The target was the rRNA maturation RNase YbeY from Vampirovibrio.

Target sequence: MTELSFSQNHITTLSLPFLCLEIFAEERIPVPQVNELSLLLSKAWPFFLQVAEQHRIYDNLTLDLKDKVLEVELTWTNNATMQTLNEQYRQKEGPTDVLTFTLLAEALDPALWVSLPVLQLGSIFISLEYAQNAVQATPELSLNDYLLERFIHGMLHLLGMHHDTMEKFEKVVAIQNEVRILTTP

Starting binder: MIELIKLSSKRSVPTSIIQQFLGRRIQRMPYASPEEKERFKKFIEAVKNGASDEELIKLFKELIRVDD

Structure prediction before any mutation:
């Protein structure tokens, strides 16, 4: 490891229904671009709640969000950062477009959640650089759709929905597509 | 005993991620399973003993789940 530190600036905090989303960005990403993405995510979040309810994500967790706030960090970053994280935490070479660090995966006990007002789920890292390169290579892809899908993908991981079976994979894909279509018709 | 263990701000990206998670995780420790508490205690002792970034990352991986 030759890197001593990375600069990740806190840009804004979105107060959304049941969600406190803290948004960070690598220093070279323009703040106006981060603000535009933040507006997109703000628009998408109510649709995510609707779609997630239809797929019964919360029924599996027996969670009543009425008096609770999910806390999530989202960092917009680059391929160099993602490559470092991917290699160190997953033992895989190269960058990836999204990485999710989940804190609550082993502590999903409803009895522990009954009295907690804040549920700190973890962190999502998304490479803008990776997404930009992918959409340049594929004219049918929209950058906003790509990034939105990666955000929803990360949120599903934080909420305990993974894709290690075909049934779970199909549900993850369905939720991602439904939210995208509702947000950017 | 709310004061959190503080790591060097000059550590690598993996270490700064650990700092962010530690600040949030301590609020949860009274509610953690015995196994979770033991893994967290082991990690904290490694920090206090000046463990390398590699050692801290290895122990941190036992506290979290990482997915793409």

Every structure and outcome here was computed, and none was confirmed by experiment.

Round 1 made K61W and R65L in the starting binder, the first template. K61 had rested on target Y89, while R65 had paired backbones with target T102 and hydrogen-bonded to H162. Against the template, the prediction was far worse. No reliable pose emerged, so there were no contacts to explain why.

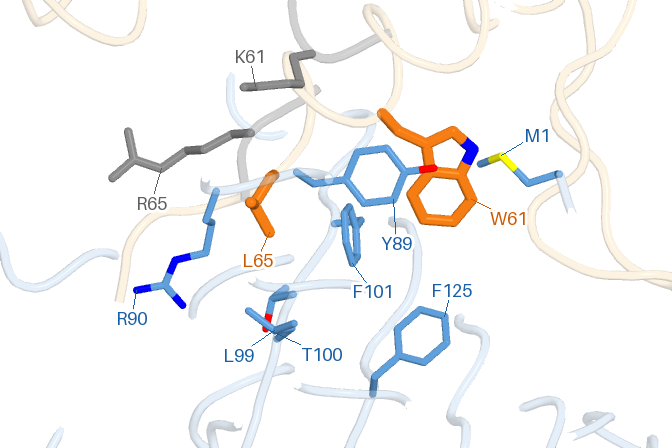
K61W and R65L near target Y89, R90 and F101, with old side chains gray, new ones orange and target residues blue. These views use one predicted model apiece and draw its polar contacts as dashes; the text goes by what most predictions agree on, which may be fewer bonds.

Round 2 tried R28Q and A32F. R28 had touched target L116, L119 and Q120 and bonded to the V118 backbone, while loop residue A32 had no steady partner. In a word, the prediction was better, and this became the template. Q28 kept the backbone bond, F32 reached target L108, and binder Y31 and S33 paired backbones with target D109 and A107. The new hydrophobic contact may have helped align the two loops.

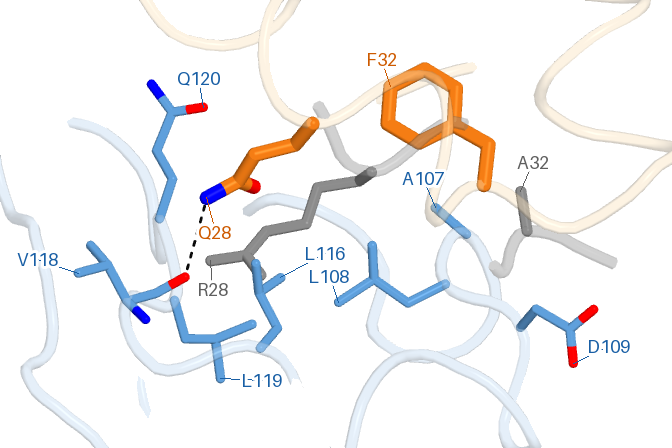
R28Q and A32F with target L108, L116, V118 and Q120.

Round 3 combined R25S and I64L, whose original side chains had touched target L103 and T102, respectively. The complex was predicted to form far less readily, so the template stayed. S25 made a backbone hydrogen bond to target Q120 and L64 met F101, but both new loop bonds vanished, which may have been the cost.

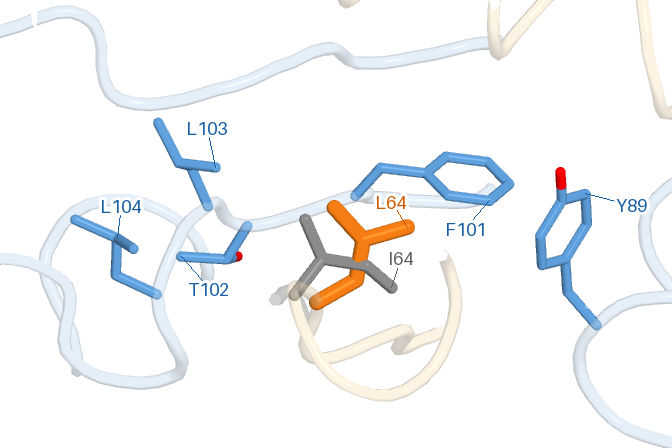
I64L beside target F101, T102 and L103.

Round 4 paired the reversion Q28R with V66L. Q28 had contacted target L116, V118 and Q120, and V66 had sat against target Y89, R90 and F101. The modelled hold loosened, and the pair was dropped. R28 formed a salt bridge with target E106 and L66 added L99, but losing the same loop bonds apparently outweighed those gains.

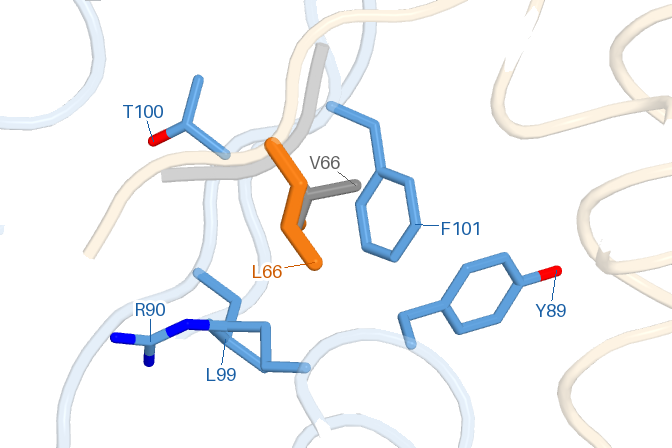
V66L among target Y89, R90, L99 and F101.

Round 5 tested S33T and I64L. S33 had paired backbones with target A107, and I64 had touched T102. The expected effect on affinity was strongly detrimental, and neither was kept. T33 only grazed target E106, L64 shifted to Y89, and binder Y31 lost its bond to target D109. A displaced loop was again a plausible cause.

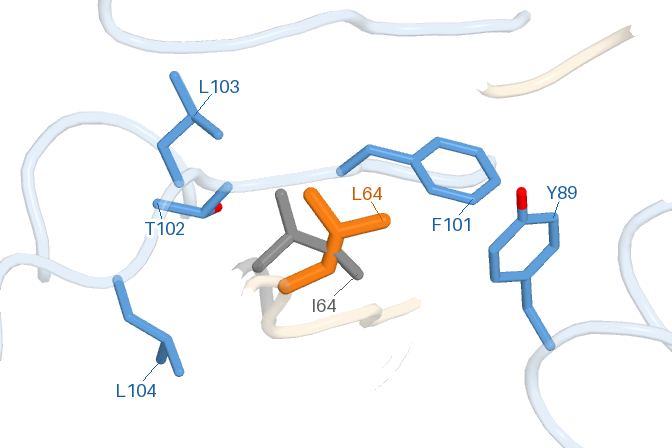
I64L with target Y89, F101 and T102.

Round 6 introduced E36M and L63I. E36 had lain against target A107, and L63 had only brushed target T102, L103 and L104. The pair was predicted to beat the template and was carried forward. M36 stayed on A107, I63 paired backbones with L104, and binder R25 gained a salt bridge to target E73. Methionine probably suited the nonpolar patch better than glutamate, though its contribution was not isolated.

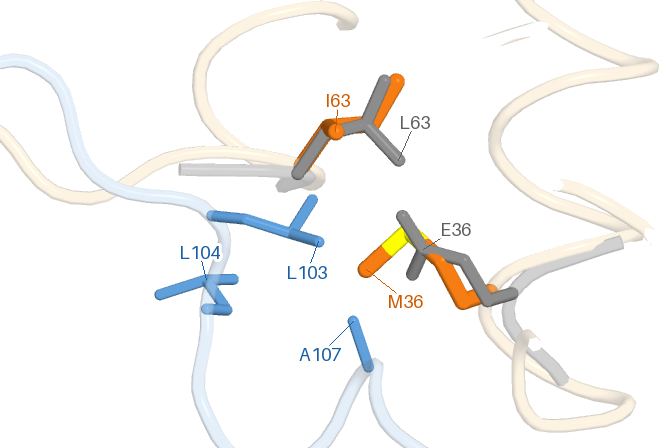
E36M and L63I near target L103, L104 and A107.

Round 7 made S33T, I57F, F60T and D68N. S33 had bonded to the target backbone at E106 and A107. I57 had touched target Q88 and Y89, and F60 had touched Y89 and F101. D68 had a salt bridge to target R90 and a backbone bond to H153. My one-word summary of the prediction was better, and all four joined the template.

T33 added target D109, F57 kept its predecessor's partners, and T60 largely withdrew. N68 hydrogen-bonded to target R90 and T96 and, through its backbone, to H153, H157 and H163. That wider polar network may have repaid the lost salt bridge, but no single mutation could be credited.

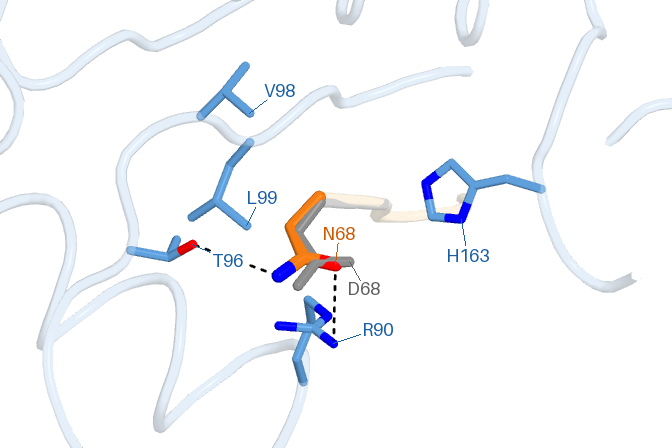
D68N with target R90, T96 and H163.

Round 8 tried V13P and I64L, at positions that had touched target F6 and F101, respectively. The complex was expected to form about as readily, and the template stayed. P13 kept F6 and L64 added target L103, while binder P14 lost target Y89. Gains and losses may have cancelled, and I64L evidently did not always bring a penalty.

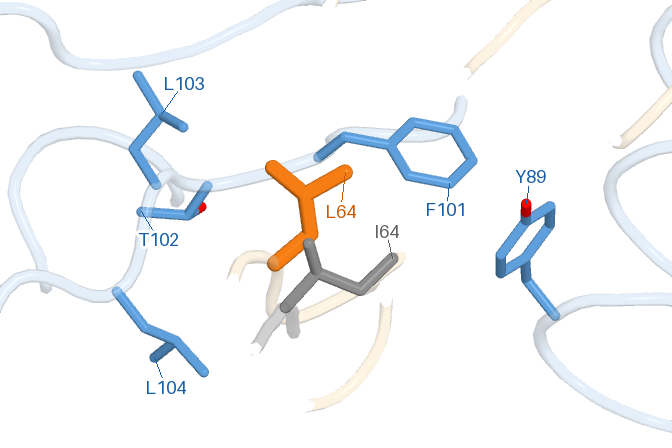
I64L next to target F101 and L103.

Round 9 combined F21V and F57I. F21 had covered target strand residues F101, T102, G122 and S123, and F57 had leaned on target Q88 and Y89. The predicted grip weakened, so both were discarded. I57 kept the same partners, but V21 reached only target S123 and F125. Valine was probably too small to replace the ring.

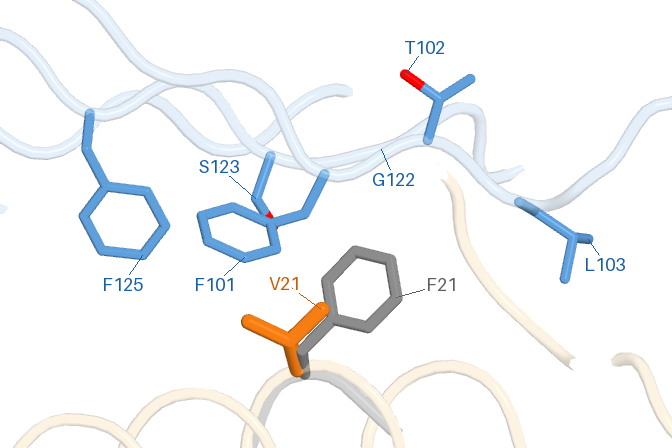
F21V facing target F101, G122, S123 and F125.

Round 10 brought P14D, I18V, F21Y and F32Y. On the target, P14 had touched T84, Q88 and Y89, I18 had met Y89 and F101, F21 had covered the strands, and F32 had contacted L103 and L108. The computed effect on affinity was severely detrimental, and the template stood. D14 and V18 scarcely reached the target, Y21 lay on its E73 and G122, and Y32 moved to its Q120. Added polarity and reduced bulk likely undid several hydrophobic contacts together.

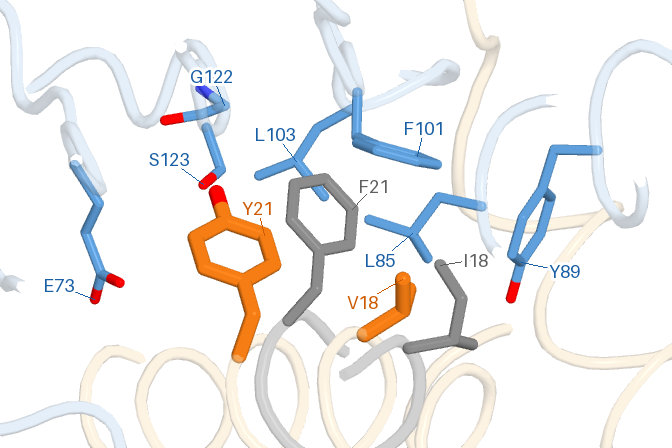
F21Y and I18V near target E73, Y89, F101 and G122.

Round 11 made F21M, R39L, I63V and I64F. F21 and I64 had shared target F101, R39 had formed a salt bridge with target E106, and I63 had paired backbones with L104. Relative to the template, the prediction was far worse, and the set was dropped. M21 touched target F101 and F125, V63 kept its bond, and F64 spread over target F101, T102 and L103. L39 lost steady contact and binder P14 left target Y89, and either loss might have contributed.

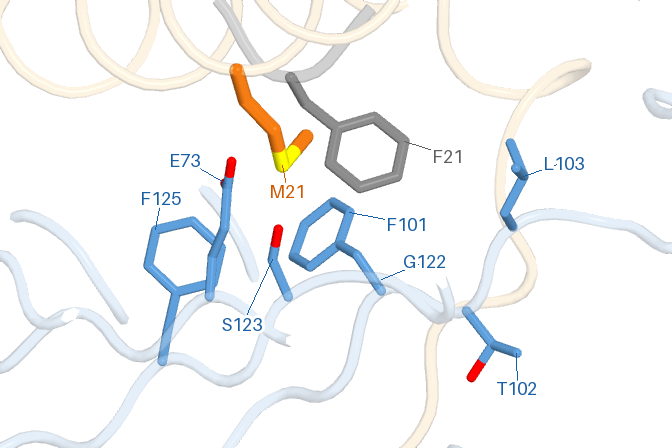
F21M with target F101, G122 and F125.

Round 12 paired F21V with I64L, again changing residues that had shared target F101. Put in a word, the prediction was worse, and neither was retained. V21 touched only target F125, while L64 contacted F101 and L103. Since I64L had been tolerated in round 8, the missing ring was the likelier cause.

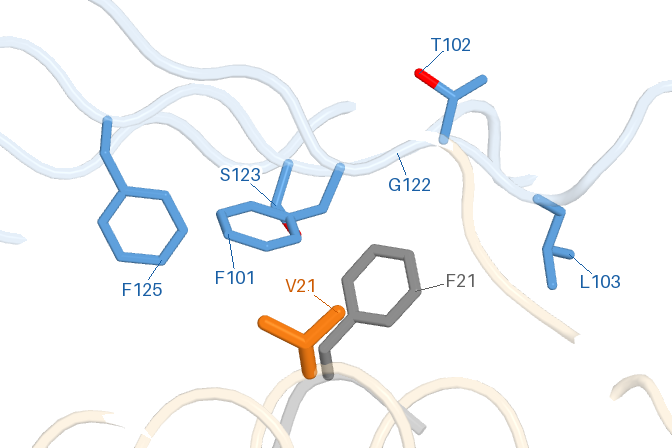
F21V beside target F101 and F125.

Round 13 tested V13P and I17S. Both original residues had touched target F6, and I17 had also reached L85 and F125. The complex was predicted to form much less readily, so the template remained. P13 kept F6, while S17 kept F125 and hydrogen-bonded to target Q8. With V13P tolerated earlier, the likely problem was a small polar residue in a hydrophobic cluster.

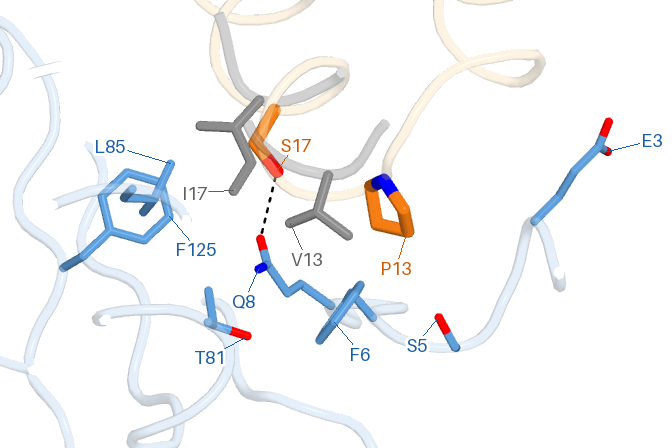
V13P and I17S among target F6, Q8, L85 and F125.

Round 14 tried T33E and R65M. T33 had contacted target E106, A107 and D109, and R65 had bonded to target T102 and H162. The modelled hold was essentially unchanged, and the template stayed. E33 still bonded to the target loop's backbone, though close to the like charge of D109. M65 kept T102 and traded H162 for target L104. Both positions may have been forgiving because their backbone pairing survived.

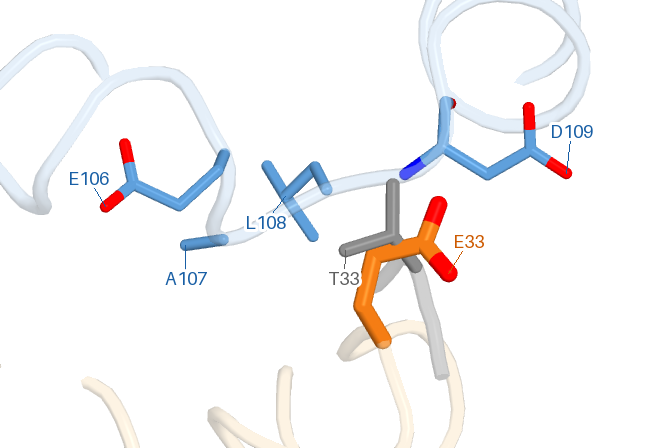
T33E along target E106, A107, L108 and D109.

Round 15 made I18V, T33S, F57V and I64L. I18, F57 and I64 had gathered around target Q88, Y89 and F101, while T33 had held the target loop. The anticipated effect on affinity was very detrimental, and none was kept. The replacements retained most partners, but S33 lost target D109 and binder P14 lost target Q88 and Y89. Trimming several side chains may have loosened the fit, though the contacts did not explain so large a drop.

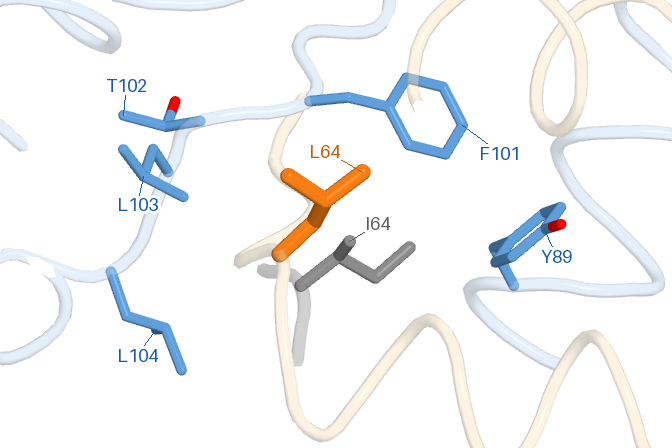
I64L against target F101, T102 and L103.

Round 16 combined Q28N and F57I. Q28 had bonded to both the backbone and side chain of target Q120, and F57 had touched target Q88 and Y89. The pair was predicted to be worse than the template and was set aside. N28 kept only the side-chain bond, perhaps for lack of reach. I57 kept its partners, but binder P14 lost Y89, as in round 9.

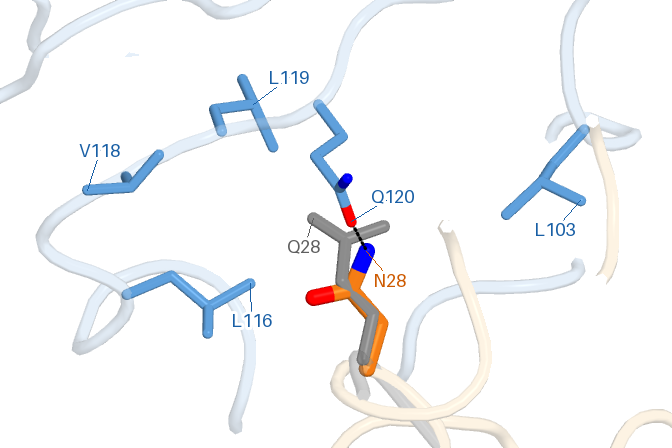
Q28N near target V118, L119 and Q120.

Round 17 tested F21Y and I63V. F21 had lain across the target strands, and I63 had paired backbones with target L104. In short, the prediction was far worse, and the template held. V63 kept its bond, and Y21 hydrogen-bonded to the target backbone at F101 and L103, but binder P14 and R24 lost bonds to target Y89 and Q120. Accommodating the hydroxyl may have shifted the binder helix, although I63V could also have contributed.

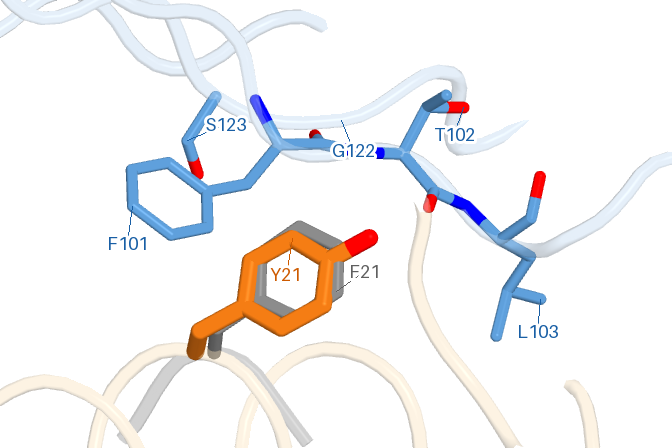
F21Y with target F101, L103, G122 and S123.

Round 18 made P14N, I17N, D67E and N68Q. P14 had touched target T84, Q88 and Y89, and I17 had met target F6, L85 and F125. D67 had contacted target T100 and H157, and N68 had bonded to target R90, T96 and the histidines. The complex was expected to form far less readily, and the set was rejected. E67 added target H162, while Q68 lost the hydrogen bond to R90. N14 bonded to T84 but left Q88 and Y89, and N17 kept only F125. Lost hydrophobic packing was a likely factor.

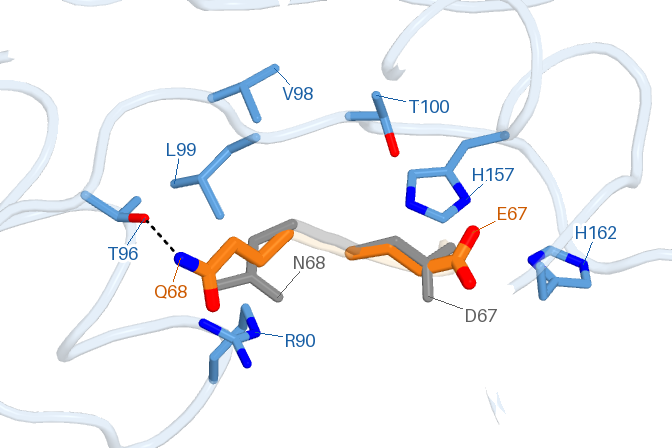
D67E and N68Q near target R90, T96, T100, H157 and H162.

The best design was the round 7 template, predicted to bind far better than the start. It carried R28Q, A32F, S33T, E36M, I57F, F60T, L63I and D68N.

Final binder: MIELIKLSSKRSVPTSIIQQFLGRRIQQMPYFTPEMKERFKKFIEAVKNGASDEELFKLTKEIIRVDN

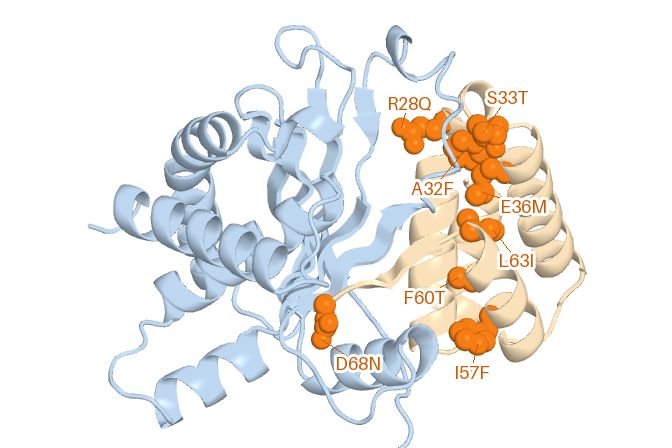
The final complex, with the target pale blue, the binder pale orange and changed side chains as orange spheres.

For this target, the predictions favored a nonpolar helix face on the binder: P14 against target Q88 and Y89, I17 among target F6, L85 and F125, and I18 and F21 on target F101. Every variant with valine, methionine or tyrosine at 21, or a polar residue at 14 or 17, fared worse, though always alongside other mutations.

They also favored backbone pairing, with binder 31 and 33 on target D109 and A107, and binder 63, 65 and 67 along target L104, T102 and T100. Around that framework, the preferred binder had glutamine at 28, hydrophobic F32, M36, F57, I63, I64 and V66, and asparagine at 68 beside target R90 and T96. Binder positions 13, 33 and 65 tolerated some variation. The changes to avoid were shrinking the hydrophobic anchors, making them polar, and adding a local contact at the expense of the loop's backbone bonds.